Side-chain preferences of a nanobody designed against a HigA family antidote protein

The target is a bacterial addiction module antidote protein of the HigA family, the antitoxin component of a toxin–antitoxin pair. The site considered here is mostly helical, with aliphatic and aromatic side chains lying among several glutamates.

The target sequence, which may represent one domain of the protein, is: MEKLFRRAVHPGEVLRGELEELGLSQAAFARHIDVPPNRISQIVAGKRAISGDTALRLGHWFGMEPEFWMNLQTQFDLAEADEESGQAVRQLPTAADRSRTEG

The binder is a nanobody (VHH) of 123 residues, with the starting sequence: EVQLVESGGGLVKPGGSLRLSCAASGFTLSNYIMAWFRQAPGKEREFVSAILRVGAAEYADSVKGRFTISRDNAKNSLYLQMNSLRAEDTAVYYCARVRSLIKIRSSEPVDYWGQGTLVTVSS

Folding the sequences together gives this model.
Amino acid sequence: MEKLFRRAVHPGEVLRGELEELGLSQAAFARHIDVPPNRISQIVAGKRAISGDTALRLGHWFGMEPEFWMNLQTQFDLAEADEESGQAVRQLPTAADRSRTEG
Amino acid sequence: EVQLVESGGGLVKPGGSLRLSCAASGFTLSNYIMAWFRQAPGKEREFVSAILRVGAAEYADSVKGRFTISRDNAKNSLYLQMNSLRAEDTAVYYCARVRSLIKIRSSEPVDYWGQGTLVTVSS
Repeated sequence: MEKLFRRAVHPGEVLRGELEELGLSQAAFARHIDVPPNRISQIVAGKRAISGDTALRLGHWFGMEPEFWMNLQTQFDLAEADEESGQAVRQLPTAADRSRTEG
Repeated sequence: EVQLVESGGGLVKPGGSLRLSCAASGFTLSNYIMAWFRQAPGKEREFVSAILRVGAAEYADSVKGRFTISRDNAKNSLYLQMNSLRAEDTAVYYCARVRSLIKIRSSEPVDYWGQGTLVTVSS
């Protein structure tokens, strides 16, 4: 059975790549979106998740829907969870299985 | 030299499907954000879809659930699968290379355009 998600990249990797293309330091970017520089550095390093607050600030600054960043985080979280326990989870019964068995 | 060559346009009936292709040369497509835009007669060019370097996709609301952007890195090509086509999808479709996420739904960050391929949805 194929994994639910084959490969996901932490949204911080996307952010790091975009800041590099713009020639913008993480510290300068943190000032632009009014967050502590530590928040940006931890996100870029893959050590901190994108929160709703961060997604709003990123969406505003980049001129895009904040959901873009939340969706990247969701895909990363699900891919990480799938790697850890996905095979075992897929062997569990579903609600439909319970109805058939009990009915 | 950077080149983007679209193909796959044509005449299709409402409800039909069409797959557009964009062959890229002069650069590695997966190192960039790639996008599709379209321009209907008498209208401004509008965002359709983009695929990020990491493979995540973004769609205009008017095409979500009907269109799918994808790429084939081995062929250095970008694709747009268009399903459930409607008359309002009639337009010239352009492949675009995009410099950054800033205003990605606008044409501002686009640094290279293809010449376009015409899609006509008509009875």

On the target, the site takes in Val9 in a loop and the helical residues Glu13, Val14, Gly17, Glu18, Glu21 and Leu22. Further along the chain come Trp61 and Phe62 in a helix, a loop of Gly63, Met64 and Glu65, and the helical Phe68, Trp69, Leu72 and Gln75. All structures and binding effects described here are inferred by computation, not observed in experiments. Each round applies one or more edits to the template, meaning the best design so far, and compares the variant with it.

Round 1 makes the edit L52V in the binder's CDR2, and predicted binding is weaker. Valine is shorter than leucine and branches closer to the backbone. Neither this variant nor the starting design can be placed reliably on the target, however, so contacts cannot explain the difference. Leu52 stays.

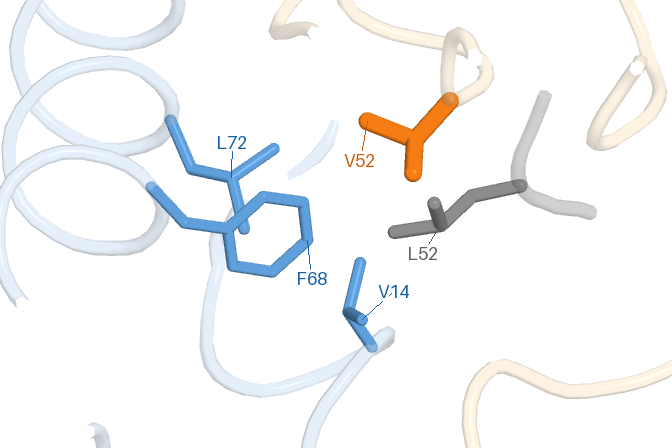
The L52V edit beside target Val14, Phe68 and Leu72, with the old side chain in gray, the new one in orange and target residues in blue. Each close-up shows one of several predicted models, with close polar atoms joined by dashes; the discussion ignores those that don't recur across predictions.

In round 2, the neighbouring edit R53S comes out behind in the prediction. It exchanges a long, positively charged side chain for a small neutral one, which may be a disadvantage at a site rich in glutamate. With the binding geometry again uncertain on both sides, that remains conjecture, and the template is unchanged.

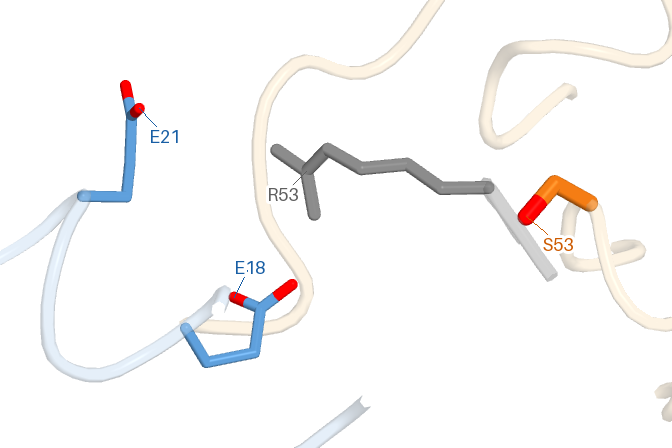
The R53S edit with target Glu18 and Glu21.

Round 3 introduces K103N in CDR3, and predicted affinity rises. The nanobody now takes up a well-defined position, in which the backbone of its Asn103 forms a hydrogen bond with the backbone of target Phe62. Since that bond involves no side chain, it does not by itself explain the advantage of asparagine over lysine. The variant becomes the template.

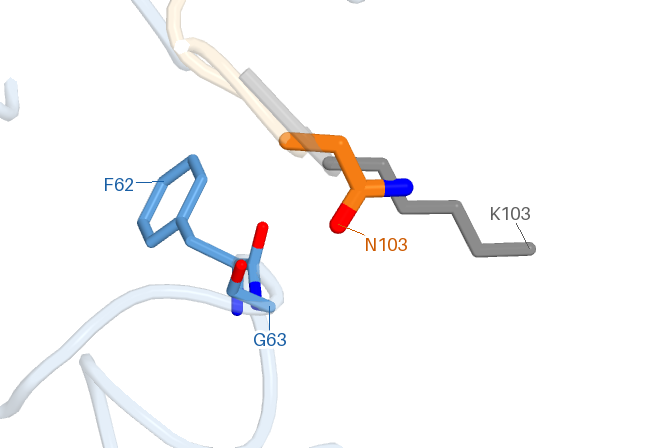
The K103N edit with target Phe62 and Gly63.

R53Y, in round 4, is predicted to destabilize the complex greatly. In the template, binder Arg53 forms salt bridges with target Glu18 and Glu21, whereas the tyrosine variant has no dependable placement. Tyrosine can donate a hydrogen bond but offers no positive charge to these carboxylates, so lost charge pairing is a likely cause. Arg53 is retained.

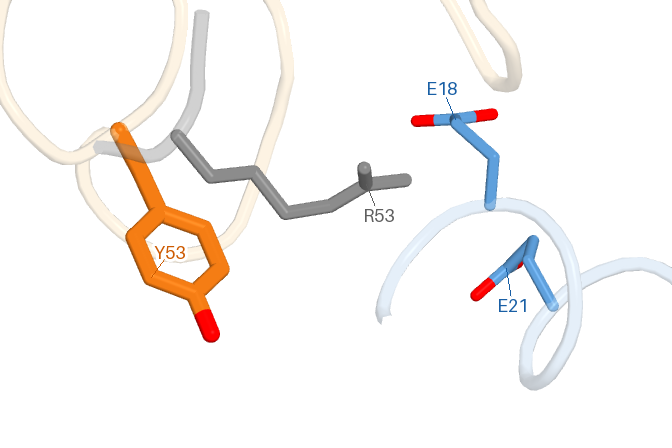
The R53Y variant laid onto the template's pose, with target Glu18 and Glu21.

Round 5 combines R99S/L101Y in CDR3, and computed binding goes down sharply. Binder Arg99 has no persistent partner in this template. Leu101, by contrast, rests against target Glu18, Met64, Phe68 and Trp69, and its backbone forms a hydrogen bond to Glu18. The variant loses its defined position. A larger, more polar ring may fit poorly where the leucine sits, although the two edits cannot be judged separately. Neither is kept.

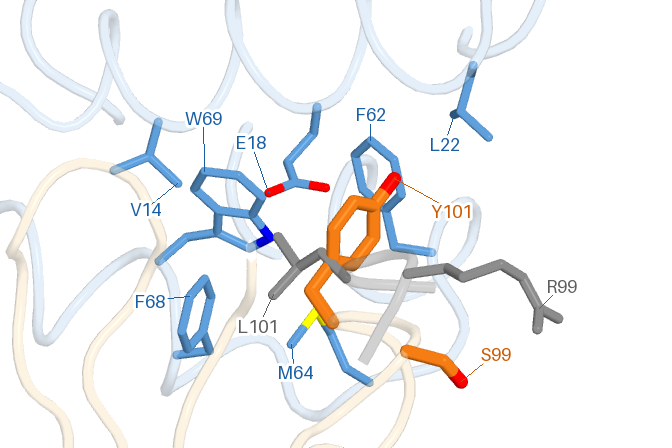
The R99S/L101Y edits among target residues including Glu18, Met64, Phe68 and Trp69.

With L52I in round 6, predicted affinity falls. Binder Leu52 lies against target Val14 and Phe68, and with isoleucine the arrangement of the complex becomes uncertain. The two residues are hydrophobic isomers, which points to shape as the relevant difference. Isoleucine and the valine of round 1 both branch at the beta carbon, and this may suit the surface less well. The template keeps leucine.

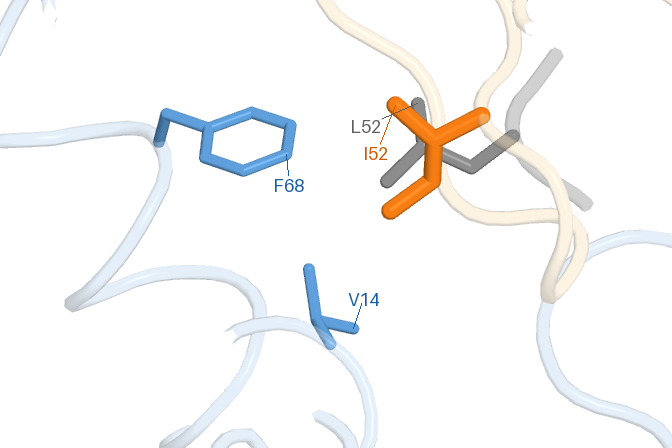
The L52I edit with target Val14 and Phe68.

Round 7, V54W/R105Y, comes out far behind in the prediction. Before the edits, Val54 in CDR2 contacts target Val9, while Arg105 in CDR3 only grazes target Glu65. Afterwards no reliable interface is modelled. Tryptophan may be too bulky for the space beside Val9, and removing a positive charge near Glu65 could also contribute. Both edits are dropped.

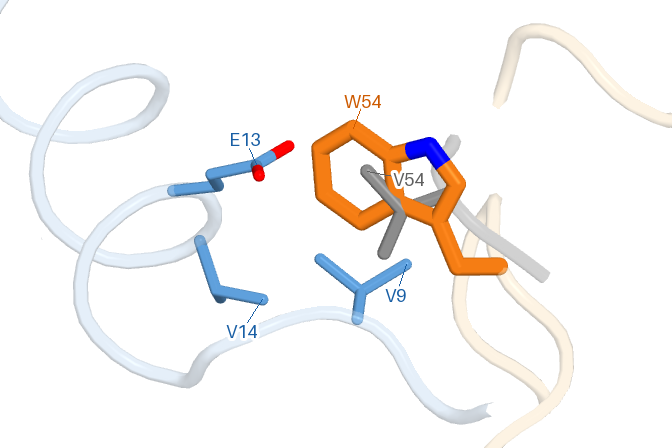
The V54W edit with target Val9, Glu13 and Val14.

In round 8, L52P/R53N makes predicted binding much weaker. The pair replaces the binder leucine that meets target Val14 and Phe68 along with the arginine that pairs with target Glu18 and Glu21, and the variant cannot be positioned with confidence. Proline also restricts the backbone and could distort CDR2. Any of these effects might be responsible, and the template stands.

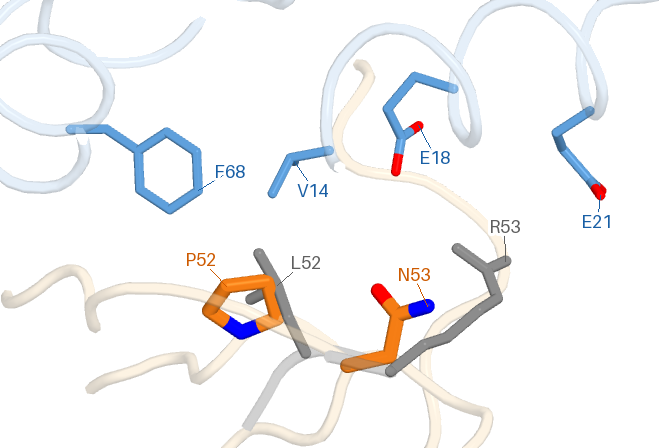
The L52P/R53N edits with target Val14, Glu18, Glu21 and Phe68.

Round 9 tests I33F/V54L, and predicted affinity falls steeply. In the template, Ile33 in CDR1 makes only glancing contact with target Glu18, and binder Val54 sits against target Val9. The variant's contacts are unresolved. Both edits preserve hydrophobic character while adding volume, so crowding is plausible, though it cannot be assigned to either position. Neither edit is carried forward.

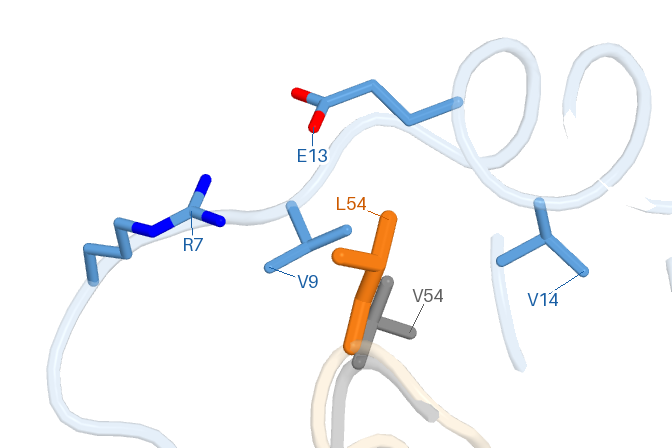
The V54L edit with target Arg7, Val9, Glu13 and Val14.

The pair V54T/I104E in round 10 is predicted to destabilize the complex substantially. Threonine puts a hydroxyl where binder Val54 meets target Val9, and glutamate puts a charge where Ile104 of CDR3 brushes target Met64. No trustworthy binding mode remains. The cost of withdrawing polar groups from water beside nonpolar partners could account for this at either position, and the pair is set aside.

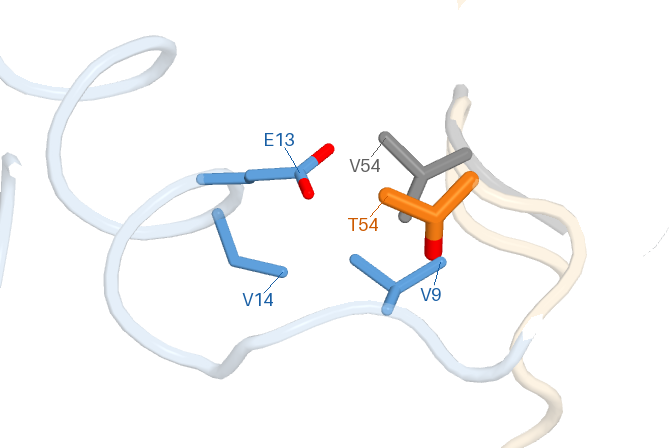
The V54T edit, with the variant laid onto the template's pose beside target Val9, Glu13 and Val14.

Round 11 brings A56Y/E58Y into CDR2, and computed binding goes up markedly. Binder Ala56 scarcely reaches target Leu72, whereas Tyr56 lies against Phe68, Leu72 and Gln75. Binder Glu58 contacts target Phe68; Tyr58 keeps that contact, extends to Met64 and Glu65, and forms a hydrogen bond with Glu65. Elsewhere, binder Val54 gains contact with target Glu13, and binder Asp61 no longer sits close to the like-charged target Glu65. Broader coverage of the hydrophobic surface and reduced repulsion probably both help, though the share of each edit is unknown. Both enter the template.

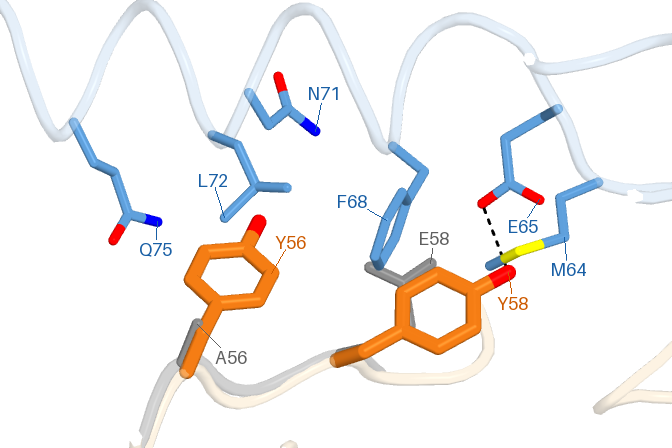
The A56Y/E58Y edits with target residues including Met64, Glu65, Phe68, Leu72 and Gln75.

In round 12, R53H comes out behind in the prediction. Binder Arg53 forms a salt bridge with target Glu18 in the current template, while His53 finds no lasting contact. Histidine is shorter and mostly uncharged at neutral pH. Together with the serine and tyrosine variants, this suggests that the position needs reach and positive charge, and arginine remains.

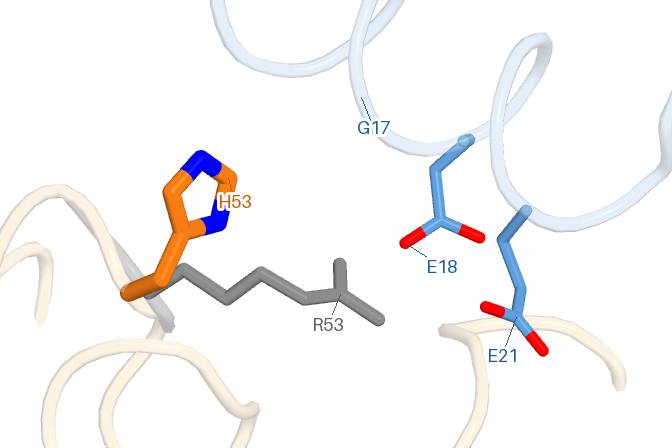
The R53H edit with target Gly17, Glu18 and Glu21.

Round 13, N103R, leaves predicted binding essentially unchanged. Binder Arg103 makes the same main-chain hydrogen bond to target Phe62 as Asn103 does, consistent with some freedom in the choice of side chain. The tolerance of arginine also cautions against blaming charge alone for the poorer showing of lysine, although the surrounding design now differs. The template retains Asn103.

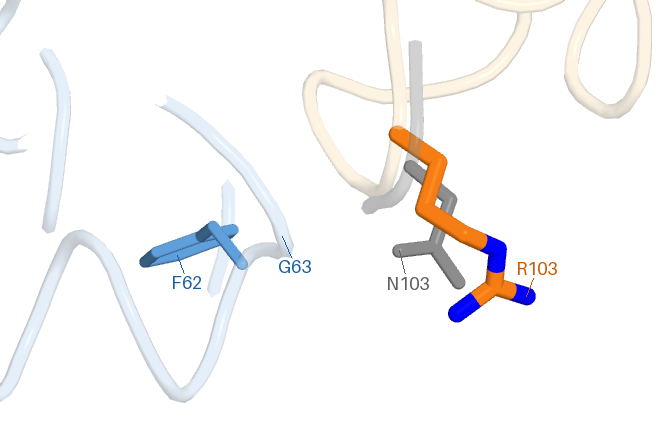
The N103R edit with target Phe62 and Gly63.

With S100K/N103Q in round 14, computed binding goes down a long way. Ser100 in CDR3 forms a hydrogen bond with target Glu18, but Lys100 leans on target Leu22 instead, and binder Ile102 loses its own contact with Leu22. Binder Gln103 preserves the backbone bond to target Phe62. The contacts suggest that the long lysine displaces a useful neighbour, though no variant tests it alone. Neither edit is adopted.

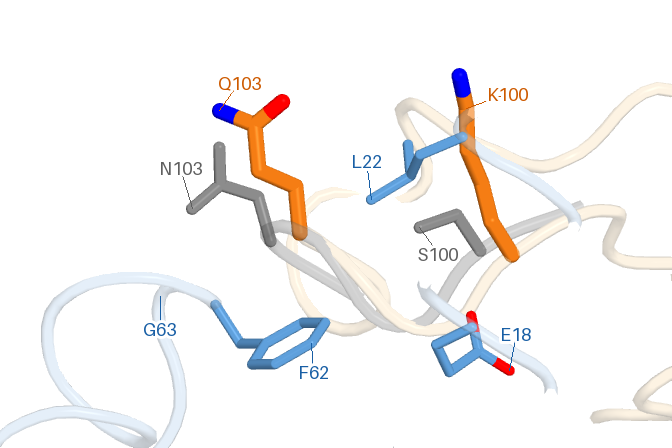
The S100K/N103Q edits with target Glu18, Leu22, Phe62 and Gly63.

Round 15 makes the edit L101F, and predicted binding is weaker. Like the leucine in this template, binder Phe101 contacts target Glu18, Phe62, Met64, Phe68 and Trp69, but the backbone hydrogen bond to Glu18 disappears. Binder Ile104 also parts from target Met64, while binder Arg53 gains contact with target Glu21. The ring seems to be accommodated at the price of shifting CDR3, and Leu101 stays.

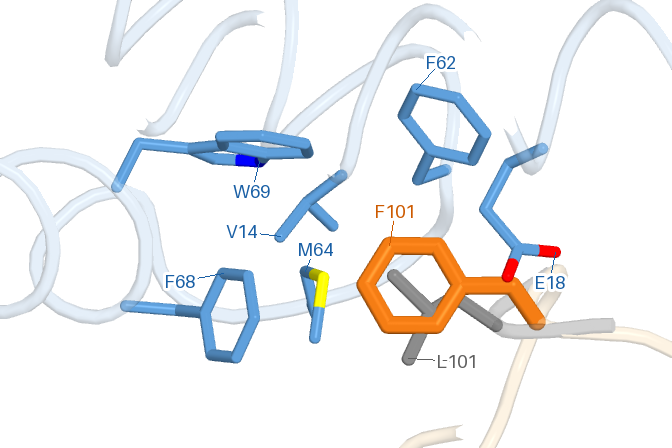
The L101F edit with target Val14, Glu18, Phe62, Met64, Phe68 and Trp69.

Y56N/S100T, in round 16, is predicted to stabilize the complex. Binder Asn56 gives up the tyrosine's contact with target Phe68, stays against Leu72 and forms a hydrogen bond with Gln75, whose amide is a natural partner for its own. Binder Thr100 loses the serine's hydrogen bond to target Glu18 and only skims Glu18 and Leu22. The new bond may outweigh these losses, but the contacts do not settle which edit is responsible. The variant becomes the template.

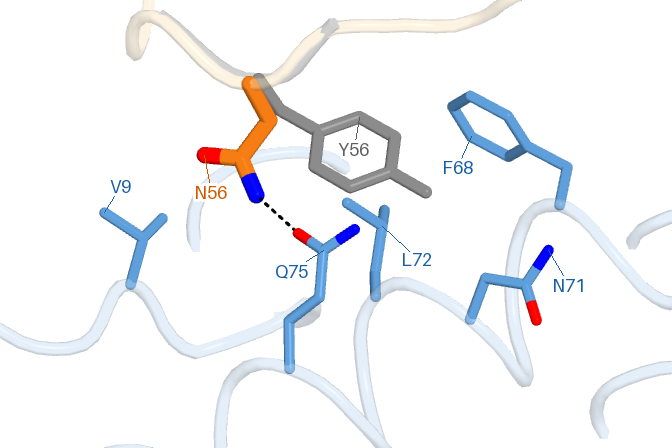
The Y56N edit with target residues including Phe68, Asn71, Leu72 and Gln75.

Round 17 pairs L101H/I102F in CDR3, and predicted affinity falls sharply. In the template, Leu101 lies among target Glu18, Met64, Phe68 and Trp69, and Ile102 covers target Leu22, Trp61 and Phe62. The variant has no settled orientation on the target. A polar imidazole in largely nonpolar surroundings, a bulkier ring next to it, or both may unseat the loop. The two aliphatic residues are kept.

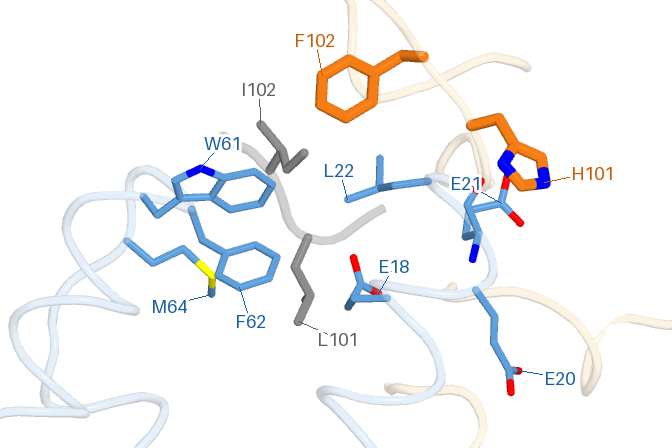
The L101H/I102F variant laid onto the template's pose, with target residues including Glu18, Leu22, Trp61, Phe62 and Met64.

In round 18, I102Y comes out behind in the prediction. Binder Tyr102 meets target Leu22, Trp61 and Phe62 just as isoleucine does, but binder Leu101 loses contact with target Trp69, and binder Asp61 again approaches the negative charge of target Glu65. The larger side chain may therefore alter how the nanobody sits as a whole. Ile102 remains in the template.

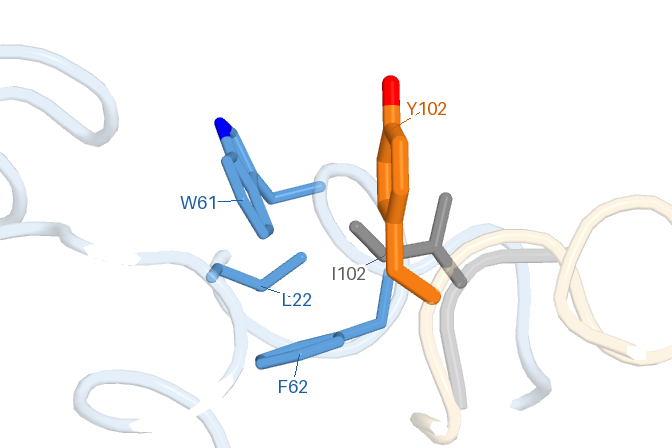
The I102Y edit with target Leu22, Trp61 and Phe62.

Round 19 applies N56R/I102D, and predicted binding is far weaker. The edits replace the binder asparagine that touches target Leu72 and bonds to Gln75, and the isoleucine that lies on target Leu22, Trp61 and Phe62. The resulting complex cannot be modelled with confidence. Burying aspartate against that hydrophobic patch is likely to be costly, and arginine may also fit poorly, but their effects are not separated. Neither is retained.

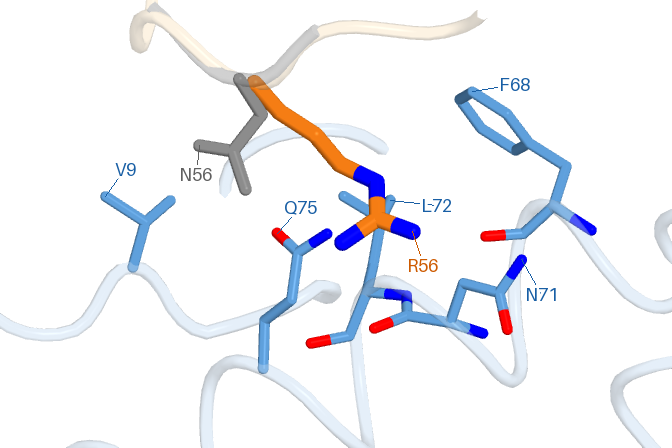
The N56R edit, with the variant laid onto the template's pose near target Phe68, Asn71, Leu72 and Gln75.

The best design of the series is the template from round 16. It differs from the starting design by A56N/E58Y/S100T/K103N, comes out far ahead of it in the prediction, and has a confidently modelled interface.

Its sequence is: EVQLVESGGGLVKPGGSLRLSCAASGFTLSNYIMAWFRQAPGKEREFVSAILRVGNAYYADSVKGRFTISRDNAKNSLYLQMNSLRAEDTAVYYCARVRTLINIRSSEPVDYWGQGTLVTVSS

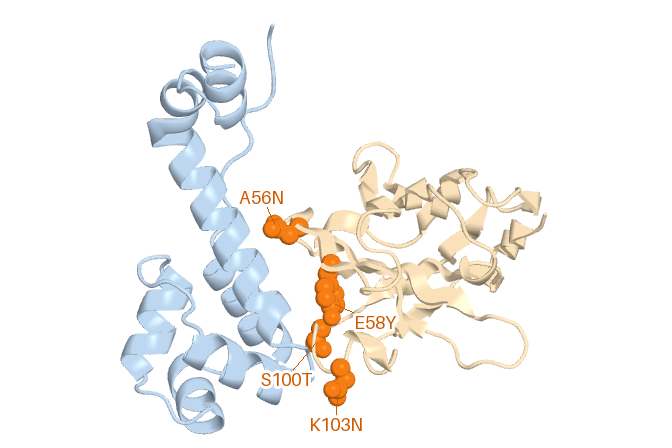
The whole final complex, with the target in pale blue, the binder in pale orange and the side chains that differ from the start as orange spheres.

Against this target, the predictions favor an interface carried by CDR2 and CDR3, with aliphatic side chains of moderate size on the hydrophobic patches. In CDR3, Leu101 fits against target Met64, Phe68 and Trp69, Ile102 against Leu22, Trp61 and Phe62, and Ile104 against Met64. In CDR2, Leu52 covers target Val14 and Phe68, and Val54 meets Val9 and Glu13. An aromatic ring is well accommodated at binder position 58, where tyrosine spans target Met64, Glu65 and Phe68 and offers Glu65 a hydrogen bond.

Around this core, the predictions favor polar groups with specific partners. The clearest case is binder Arg53, which pairs with target Glu18. Binder Arg99 and Arg105 form salt bridges with target Glu21 and Glu65, respectively, in the final model, although neither is tested alone. The preferred design also combines Asn56, bonded to target Gln75, with a small threonine at binder position 100. Backbone hydrogen bonds run from binder Leu101 to target Glu18 and from binder position 103 to target Phe62, and asparagine and arginine serve about equally well at 103.

The predictions disfavor removing the charge at binder position 53, beta-branching at 52, and aromatic rings at 101 or 102, even when the ring touches the same target residues. With less certainty, because the evidence comes from paired edits, they also argue against added bulk or polarity at 54, lysine at 100, and acidic side chains at 102 or 104.